The starting design is a nanobody modelled against an archaeal DUF2769 domain-containing protein. All structures and effects on binding described here are computer predictions, not measurements.

Target: MNKGLESKVPFIVENITRCMCPGCPVQTGSQCVNEKLGKLDEVMKNVSEGKAPKPEDVPGVYCSSGIAMCSDLDPSQVCICGSCAVWRDHNLVNGKPVYYFCQNGKAQ

Starting nanobody: QVQLVESGGGLVQAGGTLKLSCAASGSISNIVEMAWYRQAPGKQRELVASIIGLGGTEYADSVKGRFTISKDNAENTLYLRMNSLKPEDTAVYYCKATKPKGPDLYDYWGQGTQVTVSS

A model of the two together, with the target as the first chain:
Amino acid sequence: MNKGLESKVPFIVENITRCMCPGCPVQTGSQCVNEKLGKLDEVMKNVSEGKAPKPEDVPGVYCSSGIAMCSDLDPSQVCICGSCAVWRDHNLVNGKPVYYFCQNGKAQ
Amino acid sequence: QVQLVESGGGLVQAGGTLKLSCAASGSISNIVEMAWYRQAPGKQRELVASIIGLGGTEYADSVKGRFTISKDNAENTLYLRMNSLKPEDTAVYYCKATKPKGPDLYDYWGQGTQVTVSS
């Protein structure tokens, strides 16, 4: 299916806007993530104007971009990727890693 | 616990405009989806519009082009701007917020606000 592609999940507007990571328990206690969420309206305004955001400005879509840059996530909390449409649409249950992309890296 | 309070409903003539608001309070930091549903007399509750993740939106076919869902993250308030209202839009409109509960998602509902569109 995704032979020769660098990422199984493309870093595109469709996947960014559907990502549930901003509400994930792994992230909700992170001050680093909270700072990014405070800028989210500005980041998403640029996306709607046709400008793609930088992965470092998006507190999510780690299944596409890889390990989170914020170092204060809590991986002891339950990951909700299994409830995410991006996860489902890209069949990530059959890939590696299956969950916790923010800690384990992008989907392959 | 999430509390949702809808407002902005009322009586409006066909072709008119209303803006609904839903103020969210309580344990809201990990809400992953918010949505508007509606229920007309004798019908099942149906999705009107939802906003998920970093801003993805979906709309029921019957309201596309007429209704706009939006969210003010600073005020934790969900909006539904309803243009070109039709008598068929008459219903109680409910706000829903969805957040994690363990590995699963759990829904919280508001009390609803009545929208009545006269011909």
């Amino acid at each position: 299916m995704n032979k020769g592609l660098e990422s199984k999940v493309p870093f595109i507007v469709e996947n960014i806007t559907r990502c549930m990571c901003p509400g994930c328990p792994v992230q909700t206690g992170s001050q680093c993530v909270n700072e990014k969420l405070g800028k989210l309206d500005e980041v998403m305004k640029n996306v709607s104007e046709g400008k793609a955001p930088k992965p470092e400005d998006v507190p999510g879509v780690y299944c596409s971009s890889g390990i989170a840059m914020c170092s204060d996530l809590d991986p002891s909390q339950v990951c909700i990727c299994g409830s995410c449409a991006v996860w489902r649409d890209h069949n990530l249950v059959n890939g590696k890693p299956v969950y916790y992309f923010c800690q384990n890296g992008k989907a392959q | 616990q999430v509390q949702l309070v809808e407002s902005g409903g009322g009586l409006v003539q066909a072709g008119g405009t209303l803006k609904l608001s839903c103020a969210a309070s309580g344990s809201i930091s990990n809400i992953v989806e918010m949505a508007w549903y509606r229920q007309a007399p004798g019908k099942q509750r149906e999705l009107v519009a939802s906003i998920i993740g970093l801003g993805g939106t979906e709309y029921a076919d019957s309201v596309k082009g007429r209704f706009t869902i939006s969210k003010d993250n600073a005020e934790n308030t969900l909006y539904l701007r309803m243009n070109s209202l039709k008598p068929e839009d008459t219903a109680v409109y409910y706000c829903k917020a969805t957040k994690p509960k363990g590995p699963d998602l759990y829904d919280y509902w508001g009390q609803g606000t009545q929208v009545t569109v006269s011909s």

Numbering is sequential along each chain, not by an antibody scheme. In CDR1, Asn30 rests against target Gly23 and Thr28, and Val32 against target Met20 and Gly23. In CDR2, Ile52 meets target Met20, while Leu54 lies among target Ile16, Pro22, Leu40 and Met44. The backbone of binder residues 54 to 56 hydrogen-bonds to that of target Thr17. In CDR3, Pro100 contacts target Pro25 and Ile80, and Leu105 contacts target Ser83. Framework Asn73 hydrogen-bonds to target Asp41, with the binder's like-charged Asp72 nearby.

This design is the first lead. Every mutation is in the binder, and each mutant is built on and compared with the current lead.

## Mutant 1: CDR1 and CDR3

Problem: What does p.Ser29Leu + p.Asn30Ser + p.Lys101Glu do?

Solution: Computed binding goes down, and the complex cannot be modelled reliably. In the lead, Ser29 grazes target Pro22 and Thr28, Asn30 lies against the target, and Lys101 has no stable partner. No single mutation can be blamed.

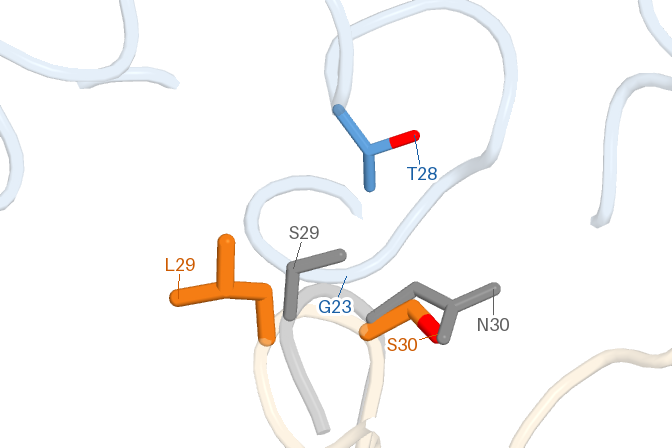
Mutations p.Ser29Leu + p.Asn30Ser near target Gly23 and Thr28, with old side chains gray, new ones orange and target residues blue. Only one of the repeated predictions is pictured each time, with dashes for its possible hydrogen bonds; a bond that most other predictions lack is treated as absent in the text.

## Mutant 2: an acid at 29

Problem: How does p.Ser29Glu fare?

Solution: Computed binding is essentially unchanged. Glu29 only brushes target Thr28, so its charge finds no partner. Binder Asn30 trades packing on target Gly23 for hydrogen bonds to that residue's backbone and to target Thr28. The lead stays.

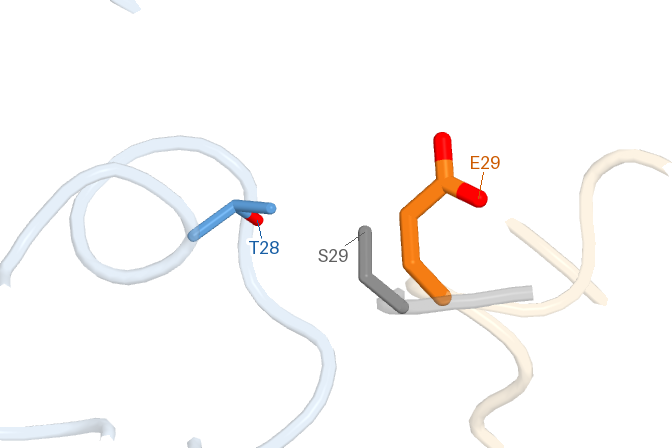
Mutation p.Ser29Glu beside target Thr28.

## Mutant 3: a base at 29

Problem: And p.Ser29Arg?

Solution: Computed binding goes up sharply, making this the current lead. Where serine hardly reached, Arg29 lies against target Thr28 and hydrogen-bonds to target Asn34 and the backbone of target Pro22. Binder Pro103 also gains a backbone hydrogen bond to target Ser83.

Asn30 rearranges as in mutant 2, where that brought no benefit. The likelier cause is therefore arginine itself, whose long arm carries hydrogen-bond donors to acceptors that serine cannot reach.

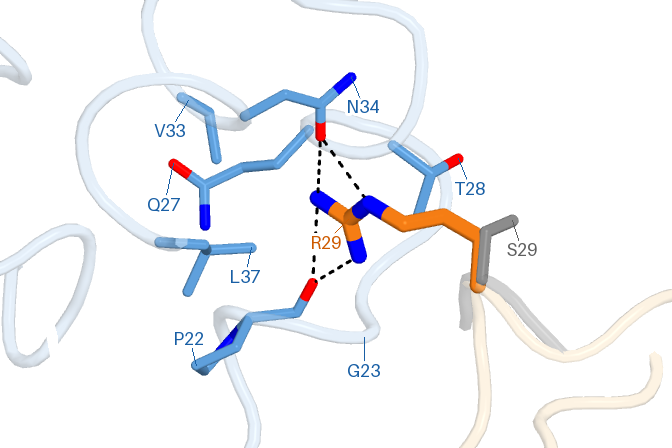
Mutation p.Ser29Arg with target Pro22, Thr28 and Asn34.

## Mutant 4: a charge at 32

Problem: What follows from p.Val32Lys in CDR1?

Solution: It is expected to hurt badly, and no dependable binding arrangement emerges. Val32 sits against target Met20 and Gly23, a nonpolar surface that probably has little to offer a long, charged side chain.

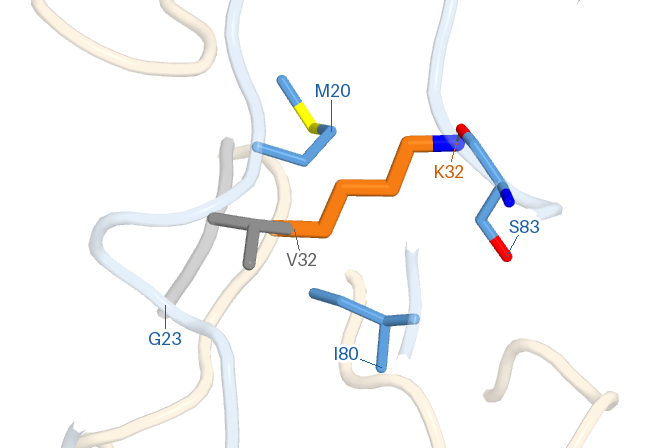
Mutation p.Val32Lys near target Met20 and Gly23.

## Mutant 5: three glycines

Problem: What about p.Gly53Arg + p.Gly56Pro + p.Gly102Ser, across CDR2 and CDR3?

Solution: Computed binding drops steeply, leaving the nanobody's placement uncertain. In the lead, Gly53 skims target Thr17 and Cys19, Gly102 skims target Val78 and Ile80, and Gly56 pairs with the target Thr17 backbone. Proline has no amide hydrogen and could disrupt that pairing, but the mutations are not separated.

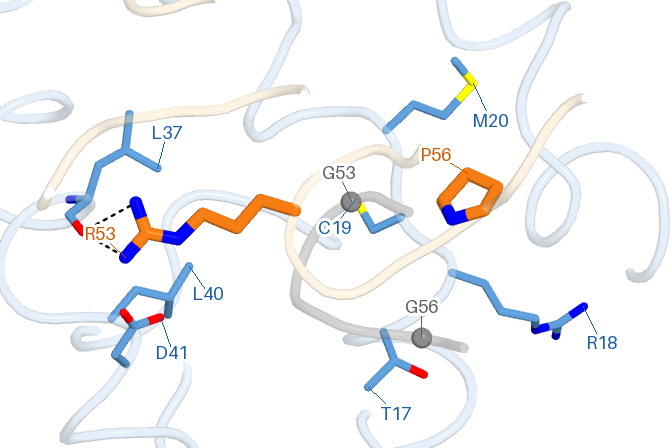
Mutations p.Gly53Arg + p.Gly56Pro near target Thr17, Arg18 and Cys19.

## Mutant 6: CDR1 and CDR2

Problem: Does p.Arg29Leu + p.Asn30Ser + p.Leu54Phe help or hurt?

Solution: It is expected to hurt greatly, with no trustworthy model of the complex. The hydrogen-bonding side chains of Arg29 and Asn30 are replaced, while a ring takes Leu54's place against target Ile16, Pro22 and Leu40. Any of these could contribute.

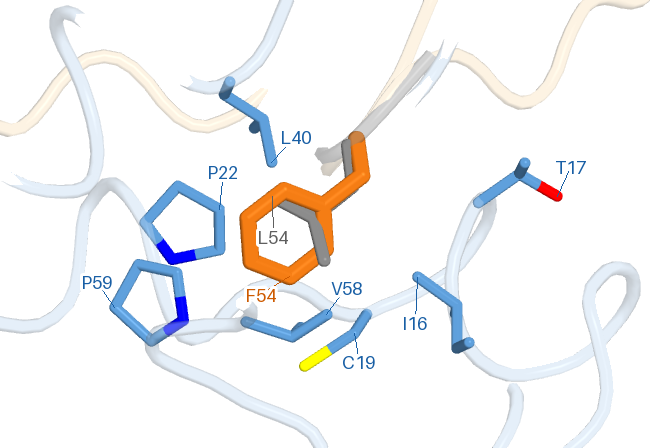
The p.Leu54Phe mutation among target Ile16, Pro22 and Leu40.

## Mutant 7: branching at 29

Problem: What happens with p.Arg29Ile?

Solution: Computed binding goes far down, and the docking becomes unreliable. Isoleucine's side chain cannot hydrogen-bond to target Pro22 or Asn34 as arginine does, which plausibly explains the loss.

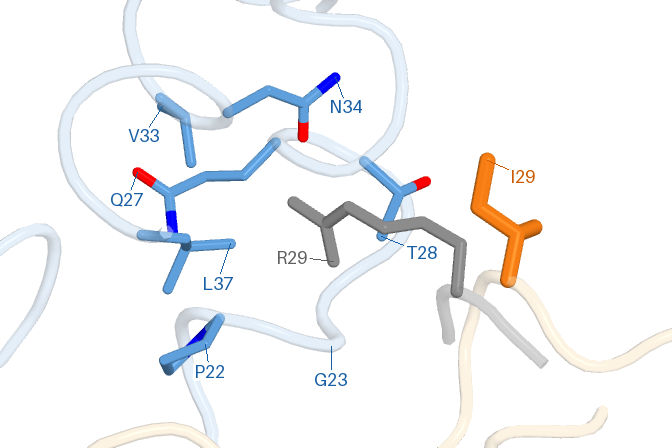
Mutation p.Arg29Ile near target Pro22, Thr28 and Asn34.

## Mutant 8: all three loops

Problem: How does p.Arg29Ser + p.Gly56Asn + p.Pro103Tyr compare?

Solution: A large loss of binding is predicted, without a credible complex to inspect. Arg29's hydrogen bonds, Gly56's pairing with target Thr17, and Pro103's contacts with target Val78 and Ser83 are all at stake, and their shares are unknown.

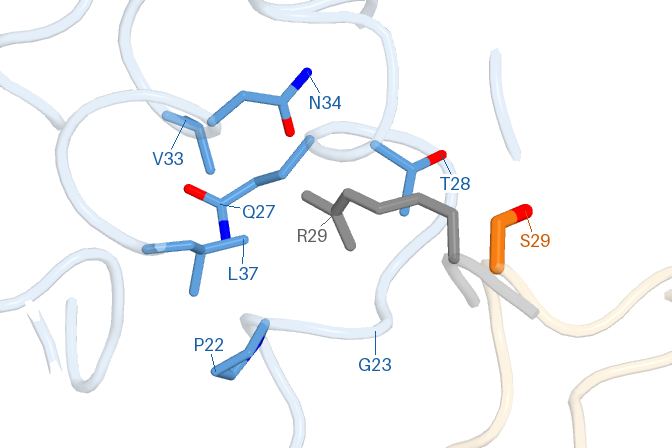
The p.Arg29Ser mutation near target Pro22, Thr28 and Asn34.

## Mutant 9: a ring at 54

Problem: What is the effect of p.Leu54Tyr in CDR2?

Solution: Computed binding falls heavily. Yet Tyr54 keeps leucine's partners, adds target Cys19, Leu37 and Pro59, and hydrogen-bonds to the backbones of target Thr17 and Pro59. These contacts do not explain the fall, though a rigid ring may strain the fit.

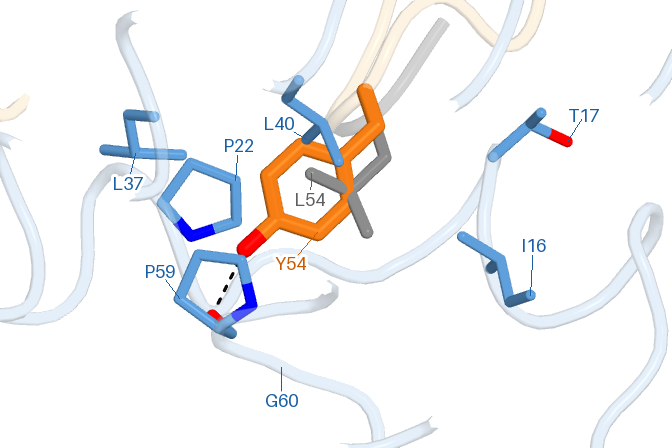
Mutation p.Leu54Tyr among target Ile16, Leu37, Leu40 and Pro59.

## Mutant 10: leucine at 29

Problem: What does p.Arg29Leu do alone?

Solution: It is expected to hurt severely, and no binding mode is well supported. Like isoleucine, leucine lacks donors for target Pro22 and Asn34. This mutation alone could account for mutant 6.

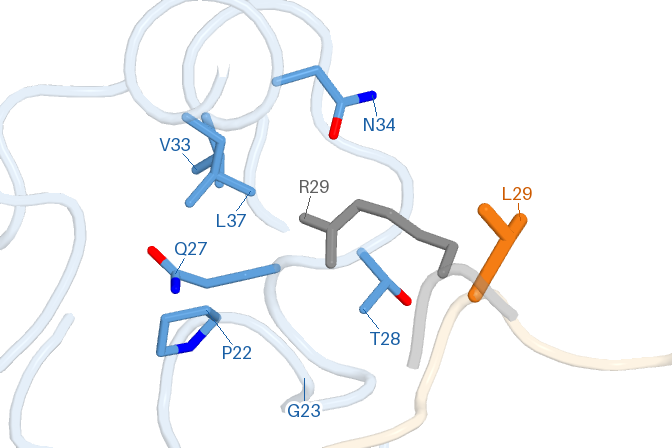
Mutation p.Arg29Leu near target Pro22, Thr28 and Asn34.

## Mutant 11: positions 30, 54 and 98

Problem: What comes of p.Asn30Ser + p.Leu54Met + p.Thr98Ala?

Solution: Computed binding goes up, and all three mutations enter the current lead. Met54 keeps leucine's partners, extends to target Cys19, Val58 and Pro59, and pairs with the target Thr17 backbone. Binder Ile52 gains contact with target Arg18. Ser30 gives up asparagine's hydrogen bonds, and CDR3 position 98 has no lasting contact before or after. This mutant alone cannot assign the credit.

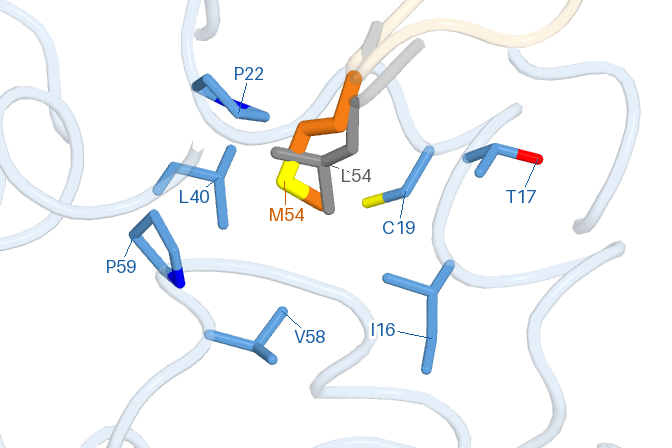
The p.Leu54Met mutation among target Ile16, Cys19, Val58 and Pro59.

## Mutant 12: positions 29, 53 and 105

Problem: Where does p.Arg29Asn + p.Gly53Tyr + p.Leu105Pro take the design?

Solution: Computed binding goes down markedly, and the interface is too uncertain to read. Asparagine may be too short for Arg29's hydrogen bonds, tyrosine may crowd target residues 17 to 20, and proline may lose Leu105's packing on target Met20 and Ser83. None is isolated.

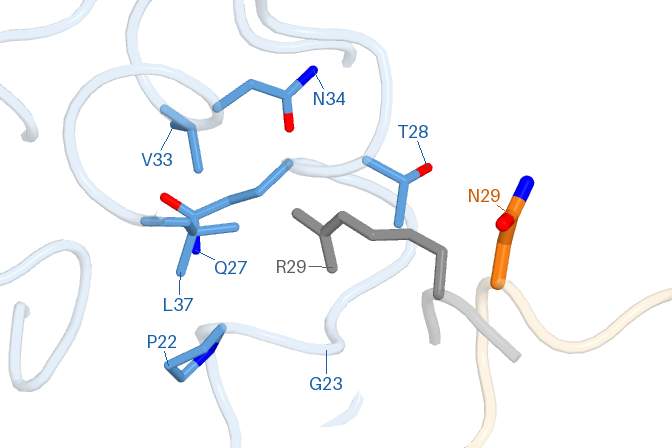
The p.Arg29Asn mutation near target Pro22, Thr28 and Asn34.

## Mutant 13: leucine at 54

Problem: What does the reversion p.Met54Leu show?

Solution: It is expected to hurt, so methionine itself contributes. Leu54 keeps the backbone pairing with target Thr17 but loses target Cys19, Val58 and Pro59. A flexible, unbranched chain seems to fit this hydrophobic pocket better than branched leucine or bulky tyrosine.

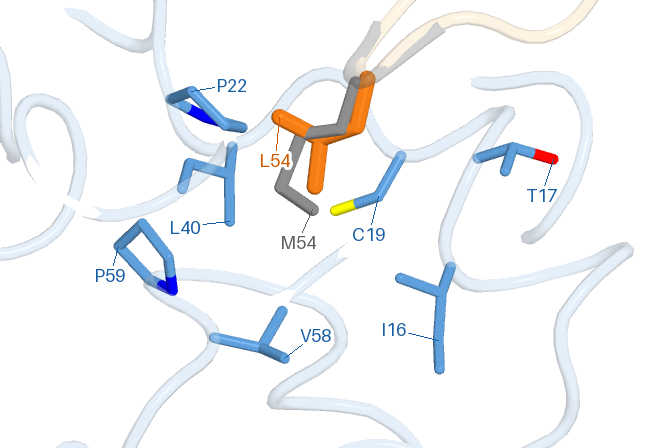
Mutation p.Met54Leu among target Cys19, Pro22, Val58 and Pro59.

## Mutant 14: a ring at 102

Problem: How does p.Gly102Phe in CDR3 fare?

Solution: Computed binding goes down a long way. Glycine only skims target Val78 and Ile80, whereas Phe102 settles against Val78. However, binder Pro103 loses its own contact with Val78 and its hydrogen bond to target Ser83. The ring apparently displaces its neighbor.

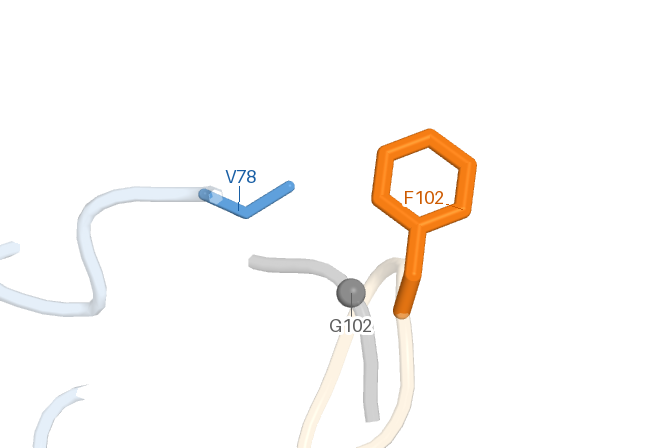
Mutation p.Gly102Phe beside target Val78.

## Mutant 15: a methyl at 56

Problem: What does p.Gly56Ala in CDR2 change?

Solution: It is expected to help, and it joins the current lead. Ala56 keeps the backbone hydrogen bond to target Thr17 and adds packing against target Thr17 and Arg18. The methyl probably fills a small gap without disturbing the pairing.

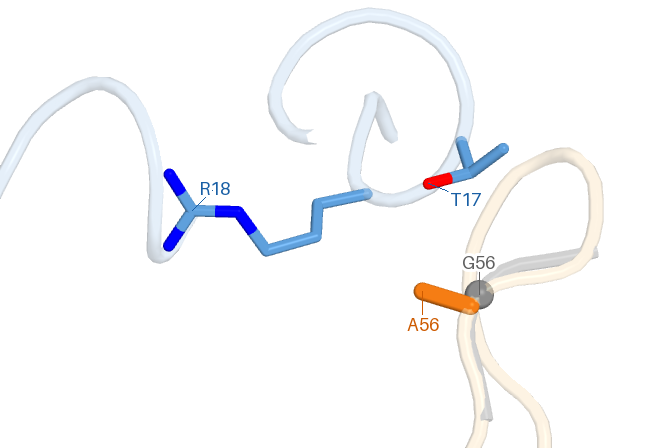
Mutation p.Gly56Ala beside target Thr17 and Arg18.

## Mutant 16: serine at 29

Problem: What does p.Arg29Ser do on this background?

Solution: Computed binding plunges. Ser29 makes no lasting target contact, forfeiting target Pro22, Thr28 and Asn34. The other changes do not make up for arginine, so the lead keeps it.

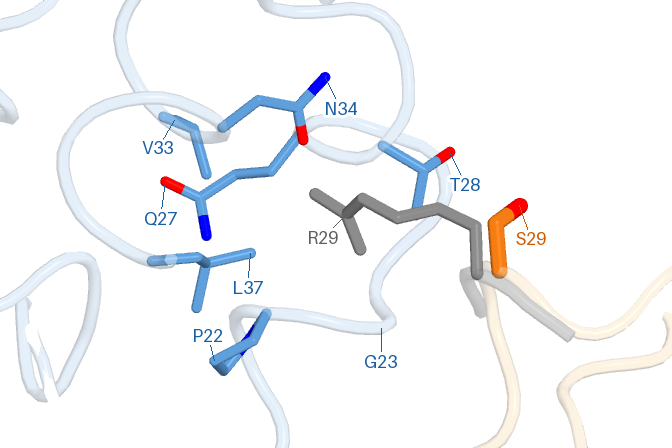
Mutation p.Arg29Ser with target Pro22, Thr28 and Asn34.

## What the target wants

The best design is mutant 15, carrying p.Ser29Arg + p.Asn30Ser + p.Leu54Met + p.Gly56Ala + p.Thr98Ala. Its interface is modelled with confidence, and its computed binding is far above the start.

Final nanobody: QVQLVESGGGLVQAGGTLKLSCAASGSIRSIVEMAWYRQAPGKQRELVASIIGMGATEYADSVKGRFTISKDNAENTLYLRMNSLKPEDTAVYYCKAAKPKGPDLYDYWGQGTQVTVSS

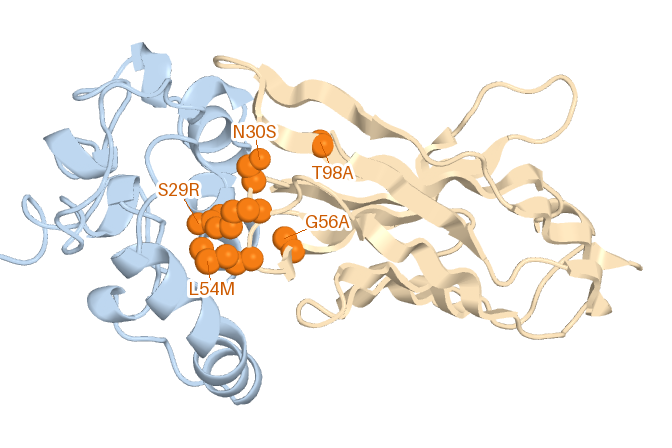
The final complex, with the target pale blue, the binder pale orange and side chains that differ from the start as orange spheres.

The predictions favor arginine at binder position 29, reaching target Asn34 and the Pro22 backbone. They favor flexible, hydrophobic methionine at 54, reaching target Cys19, Val58 and Pro59, and a small alanine at 56 that preserves CDR2's backbone pairing with target Thr17. Nonpolar Val32, Ile52, Pro100, Pro103 and Leu105 complete the binder's contact surface, while Ser30 and Ala98 have no demonstrated benefit of their own.

The predictions disfavor short or purely hydrophobic side chains at 29, lysine at 32, tyrosine at 54 and phenylalanine at 102, where glycine seems to leave Pro103 room to reach target Val78 and Ser83.